# Minibinder edits against a Loigolactobacillus acetyl-CoA carboxylase

The target is acetyl-CoA carboxylase from Loigolactobacillus, possibly one domain of it.

Target sequence: MEVIVLTETPQQAAKVIQQRLALYFKPRTQHRYRLDIVNNIYGASYNFFLNIQAPYQRERSLPLHRLRVYQLVYLETVVHLLRQTTQLTFNFVDFATQPALYSFSLTPDQQEANH

Starting binder: HKFTKAGRIEIAKEEIGKASKILESVFAAHPPENTEAQEFIVERKMQIALDSLVKNTSDSESPEKFRENVKAALTGILAEYVAENAKGFKFTLN

Predicted starting complex, target first:
């Protein structure tokens, strides 16, 4: 029964991520911020984290939101919406197994940022 | 007959499902301030550990030994969380 449970839309997901970014993103001297998008093949989800690097401190990874609609096109829509409102670097983790749709939405340097 | 990467992923999914249920019980007994955030952190640690095991296990390894290694890794992650956040909680990953 796939339609009884209301599925989060890409617009709703992007809004949650934007709101949680606003809670954590505090522009500070020499702080570096990055969005990590993790392809969790075991849980079938895309998990968003905010990575924060303060001077002389360990990098912190703060959970933002999980996308439970496990479709690359859905993820691409969420990312597109987020890029309209944030200039953060996007880092895609463990996406090597989805190359066909990956070429439409993600740049090679974003794919390689997670060596 | 070889033990494929797809077979290793399927075992990992089974065991992480069991570990997730244990984690839910830990959260119920010892609620963190932000359950969703703690869930994401622990799940990421589990995913990283399982990715390493799936990648580094030979196609000639026995499925039984691989499952044992997965259980050990997940048990270690859960035990670490329990030691820091739910001291005294007892569990076994079956």
């Amino acid at each position: 029964m796939e339609v009884i449970v209301l599925t989060e839309t890409p617009q709703q997901a992007a809004k949650v991520i934007q709101q949680r970014l606003a809670l954590y993103f505090k522009p500070r001297t020499q702080h570096r911020y990055r969005l990590d998008i993790v392809n969790n093949i075991y849980g079938a989800s895309y998990n968003f984290f905010l990575n924060i690097q303060a001077p002389y401190q360990r990098e912190r990874s703060l959970p933002l939101h999980r996308l439970r609609v496990y479709q690359l096109v859905y993820l691409e829509t969420v990312v597109h919406l987020l890029r309209q409102t944030t200039q953060l670097t996007f880092n895609f983790v463990d996406f090597a197994t989805q190359p066909a749709l990956y070429s439409f939405s993600l740049t090679p340097d974003q794919q390689e940022a997670n060596h | 007959h070889k033990f494929t990467k797809a077979g290793r992923i399927e075992i990992a999914k089974e065991e992480i499902g069991k570990a997730s249920k244990i984690l839910e019980s830990v959260f119920a007994a010892h609620p963190p301030e932000n359950t969703e955030a703690q869930e994401f952190i622990v799940e990421r640690k589990m995913q990283i550990a399982l990715d390493s095991l799936v990648k580094n296990t030979s196609d000639s390894e026995s499925p039984e030994k691989f499952r044992e290694n997965v259980k050990a890794a997940l048990t270690g992650i859960l035990a670490e969380y329990v030691a820091e956040n739910a001291k005294g909680f007892k569990f076994t990953l079956n």

All structures and binding effects described here come from computational prediction, and none has been measured in a laboratory.

## Around the target's Tyr42

Q: Is the binder's Asp51Gln mutant likely to gain or lose affinity?

A: Likely neither; affinity is predicted to hold. On helix 2, Asp51 hydrogen-bonds to target Tyr42 but lies near another negative charge, target Asp94. Glutamine removes that repulsion and trades the hydrogen bonds for packing, effects that may cancel. The starting design remains the template, the best design so far and the basis for the next mutant.

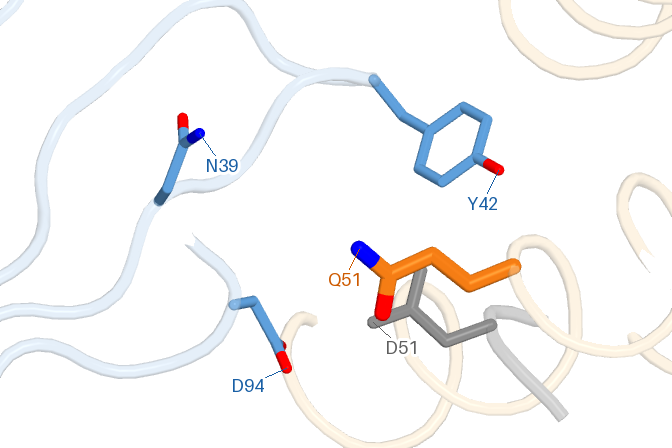
Asp51Gln, with the old side chain in gray, the new one in orange, and target Asn39, Tyr42 and Asp94 in blue. Throughout, dashed lines are the polar contacts of just the one model drawn; the text goes by what most predictions agree on, which may be fewer bonds.

Q: How would you characterise the impact of Ile16Tyr on the bound state?

A: The bound state is predicted to be greatly stabilised. Ile16, on helix 1, touches only target Tyr42. Tyrosine keeps that contact, reaches target Gly43 and hydrogen-bonds to target Asn40, although binder Arg44 loses contact with target Phe49. The broad ring probably covers this target loop better. This mutant becomes the template.

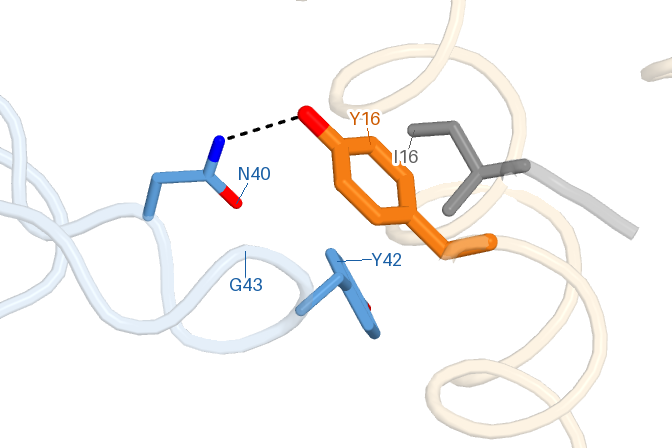
Ile16Tyr beside target Asn40, Tyr42 and Gly43.

Q: Is Asp51Asn worth making?

A: Probably, yes: a gain in binding is predicted. Asparagine keeps the packing and hydrogen bond with target Tyr42, adds a backbone hydrogen bond to it, and hydrogen-bonds to target Asp94. Since the longer glutamine brings no gain, the benefit may lie in shedding the charge while staying compact. The template takes on Asn51.

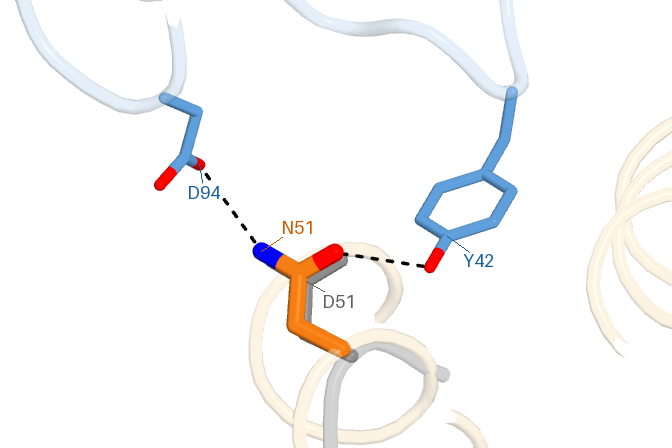
Asp51Asn with target Tyr42 and Asp94.

## Helix 2 and the binder's periphery

Q: Would Glu43Gly raise or lower affinity?

A: Probably neither; predicted affinity is about the same. Glycine gives up a salt bridge from helix 2 to target Arg66, and binder Phe40 loses contact with target Asn47. The bridge appears dispensable, perhaps because binder Glu39 can pair with the same arginine. The template keeps Glu43.

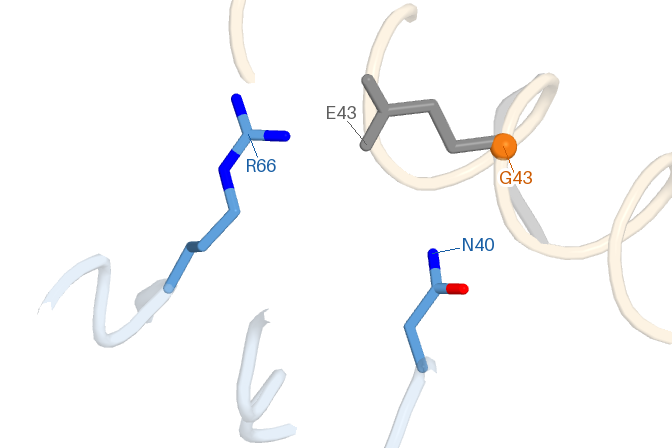
Glu43Gly near target Asn40 and Arg66.

Q: What does Ala37Val do to the bound state?

A: Its modelled stability is essentially unaltered. This helix 2 alanine only grazes target Pro63, and the branched valine does no more. The edit is not carried forward.

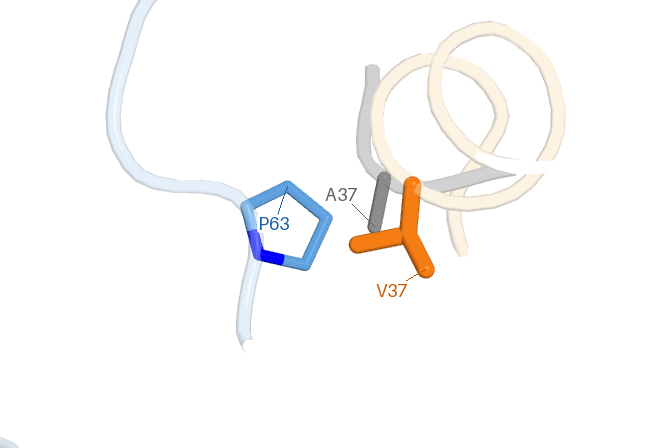
Ala37Val next to target Pro63.

Q: Would Ala28Lys be worthwhile for the binder?

A: Not for binding; no change is expected. Neither residue makes a lasting contact with the target from this spot on helix 1, so the new charge has no steady partner there. Ala28 stays.

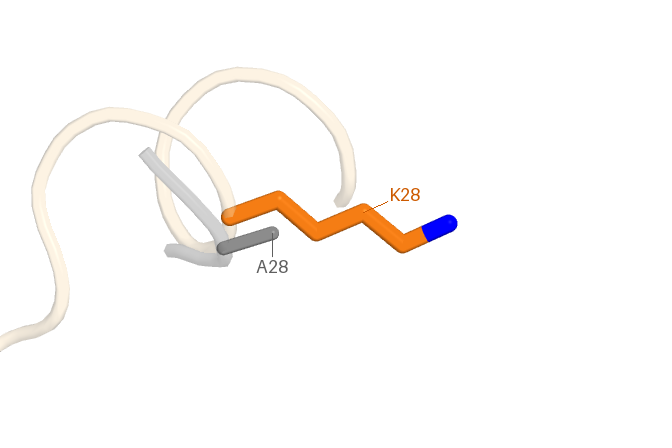
Ala28Lys, with no target residue close enough to draw.

## Facing the target's Ile41 to Gly43 loop

Q: Is the Ala12Trp mutant likely to gain or lose affinity?

A: It is predicted to lose a great deal. Ala12, on helix 1, rests its methyl group against target Tyr42. With tryptophan, the binder can no longer be placed reliably on the target. The likely cause is a double ring too large for the space, and the template keeps alanine.

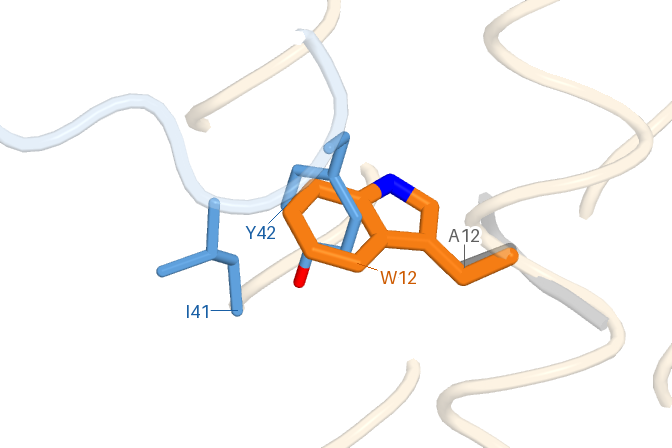
Ala12Trp laid onto the template's pose, with target Ile41 and Tyr42.

Q: How does Ala12Met affect the bound state?

A: It is predicted to be destabilised. Methionine still lies against target Tyr42, but binder Ile9 loses its contact with target Ile41. Even a flexible side chain may be long enough here to push helix 1 off the loop, so Ala12 stays.

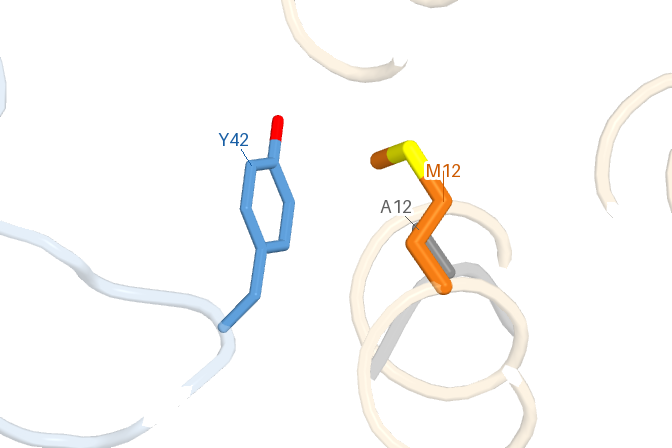
Ala12Met beside target Tyr42.

Q: What about Tyr16Phe: is it worth it?

A: Not for binding, which is expected to stay level. Removing the hydroxyl costs the hydrogen bond to target Asn40, while the ring still covers target Tyr42 and Gly43, and binder Val54 now meets that tyrosine too. This suggests that the ring supplies most of the advantage over isoleucine. The template retains Tyr16.

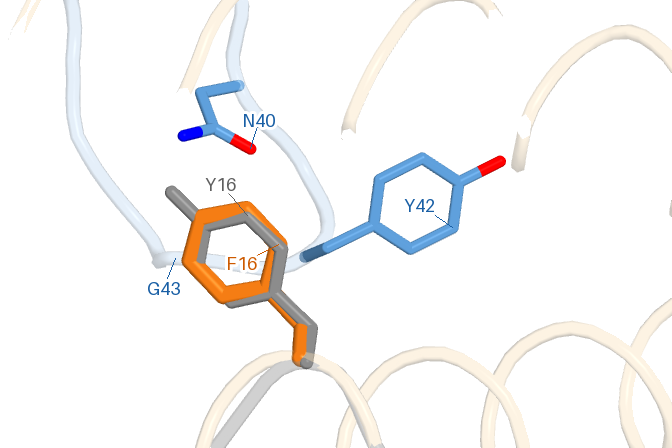
Tyr16Phe with target Asn40, Tyr42 and Gly43.

Q: Should affinity rise or fall with Gln47Leu?

A: Likely neither; it holds in the prediction. From helix 2, Gln47 hydrogen-bonds to target Asp94 and the backbone of target Asn39. Leucine loses these bonds but still sits against target Asn40 and Tyr42. Binder Val54 gains contact with target Tyr42, while binder Phe40 leaves target Asn47. Nonpolar packing may offset the lost bonds. Gln47 stays.

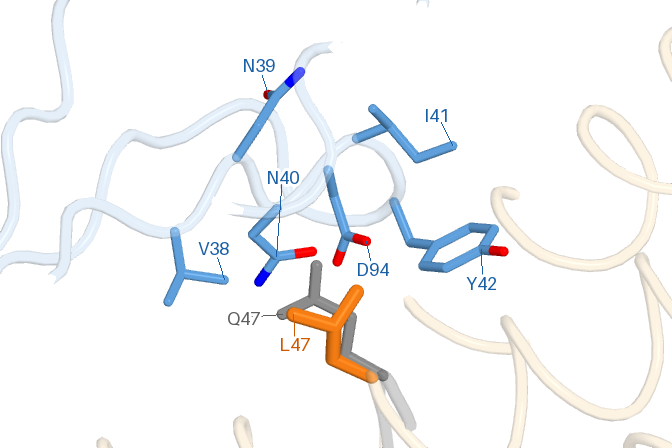
Gln47Leu among target Val38, Asn39, Asn40, Ile41, Tyr42 and Asp94.

## The target's Pro63, Arg66 and Asp94, and beyond

Q: What is the impact of Ala37Met on the bound state?

A: Its predicted stability is about the same. Methionine turns a glancing touch on target Pro63 into fuller packing, but binder Phe40 loses contact with target Asn47. The extra reach brings no evident net benefit, and the template keeps Ala37.

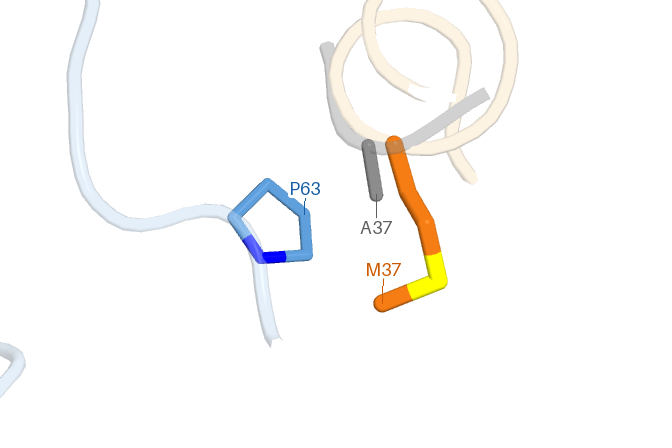
Ala37Met next to target Pro63.

Q: Is there a case for Glu43Leu?

A: Probably not; binding is predicted to fall sharply. Glutamate pairs with target Arg66, whereas the leucine mutant yields no trustworthy bound arrangement. Because glycine is tolerated, the missing salt bridge alone cannot explain this. A bulky, oily group may fit poorly in such polar surroundings. The edit is dropped.

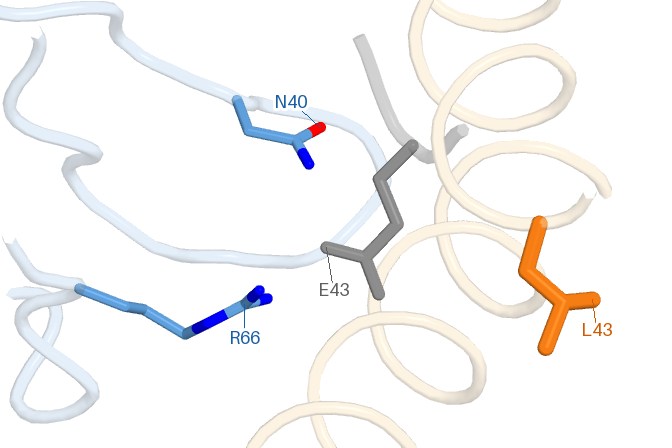
Glu43Leu laid onto the template's pose, with target Asn40 and Arg66.

Q: Is Asn51Lys likely to add affinity or cost it?

A: A loss is predicted. Lysine forms a salt bridge with target Asp94 but abandons asparagine's packing and hydrogen bonds with target Tyr42. A long, charged side chain seems ill suited here, even with an opposite charge available. Asn51 stays.

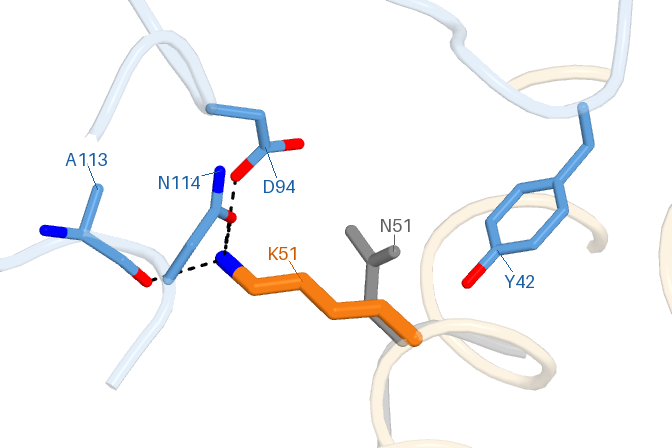
Asn51Lys with target Tyr42, Asp94, Ala113 and Asn114.

Q: How would you describe the effect of Phe40Leu on the bound state?

A: The modelled complex is strongly stabilised. From helix 2, leucine touches the same target residues as phenylalanine: Asn47, Phe49, Pro63, His65 and Arg66. Meanwhile, binder Glu36 gains packing against target His65 and hydrogen bonds to both that histidine and the backbone of target Arg66. The smaller side chain may let the helix settle closer. This mutant becomes the template.

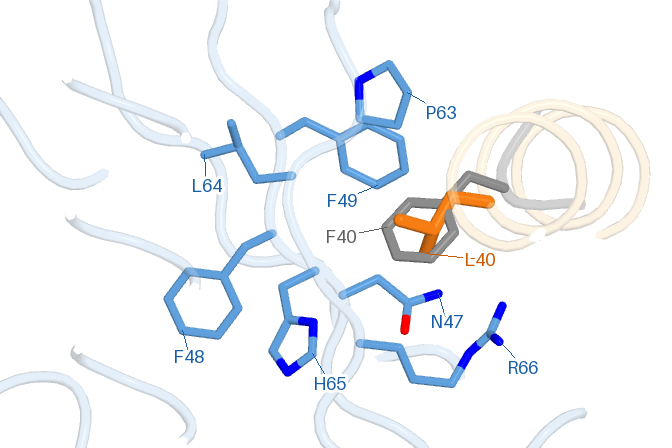
Phe40Leu among target Asn47, Phe48, Phe49, Pro63, Leu64, His65 and Arg66.

Q: Would Asn51Val pay off?

A: Not in binding; no change is expected. Valine touches target Asp94 but loses asparagine's hydrogen bonds and its contact with target Tyr42, which binder Val54 now meets. Binder Glu39 loses packing with target Arg66 and a salt bridge to target Arg68, and binder Arg44 loses its bridge to target Asp94. The contacts do not readily explain the even result, though valine is also compact and uncharged. The template keeps Asn51.

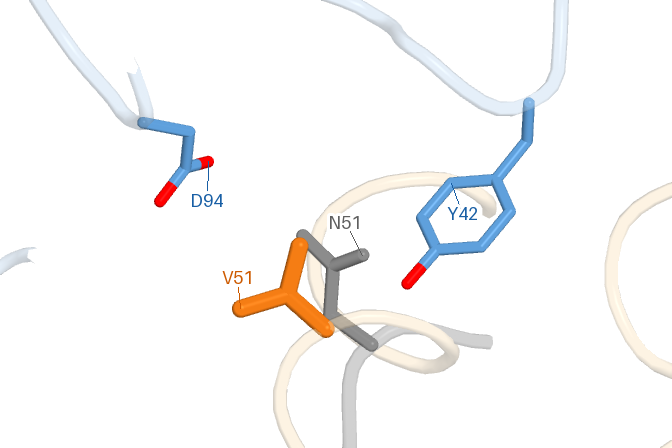
Asn51Val with target Tyr42 and Asp94.

Q: Does the Val26Ile mutant stand to gain or lose affinity?

A: Likely neither; computed affinity holds. Neither side chain engages the target consistently from this helix 1 position, so the extra carbon probably adds nothing to the interface. Val26 stays.

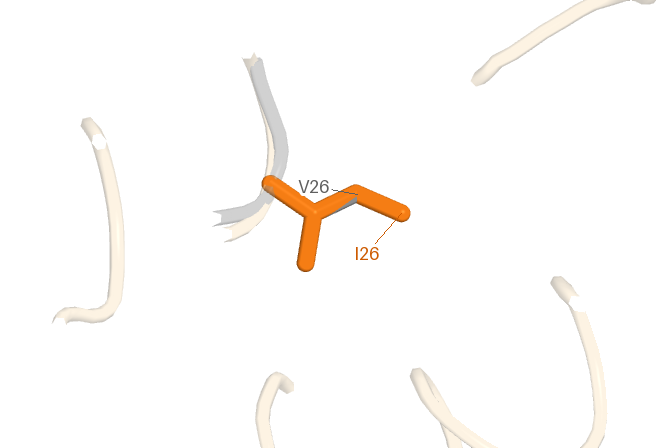
Val26Ile, with no target residue near enough to show.

## The whole interface

The best design overall carries Ile16Tyr + Phe40Leu + Asp51Asn and is predicted to bind far better than the start.

Final binder: HKFTKAGRIEIAKEEYGKASKILESVFAAHPPENTEAQELIVERKMQIALNSLVKNTSDSESPEKFRENVKAALTGILAEYVAENAKGFKFTLN

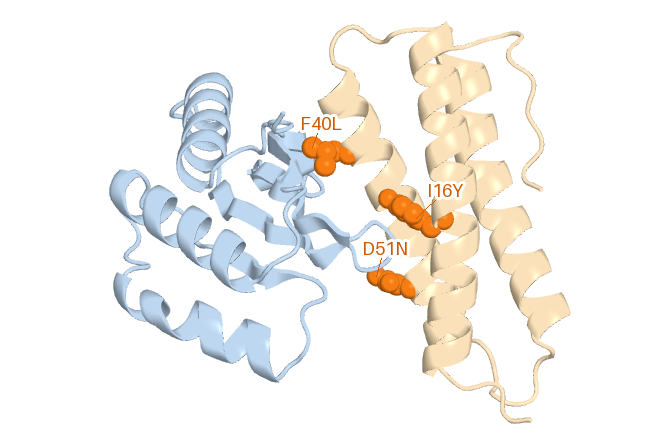
The final complex, with the target in pale blue, the binder in pale orange, and the side chains from Ile16Tyr + Phe40Leu + Asp51Asn as orange spheres.

The predictions favor a binder that surrounds target Tyr42, here using Ala12, Lys13, Tyr16, Gln47, Leu50 and Asn51. Binder position 16 does best with an aromatic ring, with or without a hydroxyl, and position 12 with a small side chain. Position 51, near target Asp94, appears to prefer a compact, uncharged residue, while position 47 accepts glutamine or leucine.

On the patch formed by target Phe49, Pro63, His65 and Arg66, the predictions favor leucine over phenylalanine at binder position 40. Around it, the binder's Glu36, Glu39 and Glu43 pair with target arginines, although the Glu43 bridge can be spared.

The choices to avoid in the binder are bulk at position 12, leucine at 43, and aspartate or lysine at 51. The edits tried at positions 26, 28 and 37 leave predicted binding about where it is.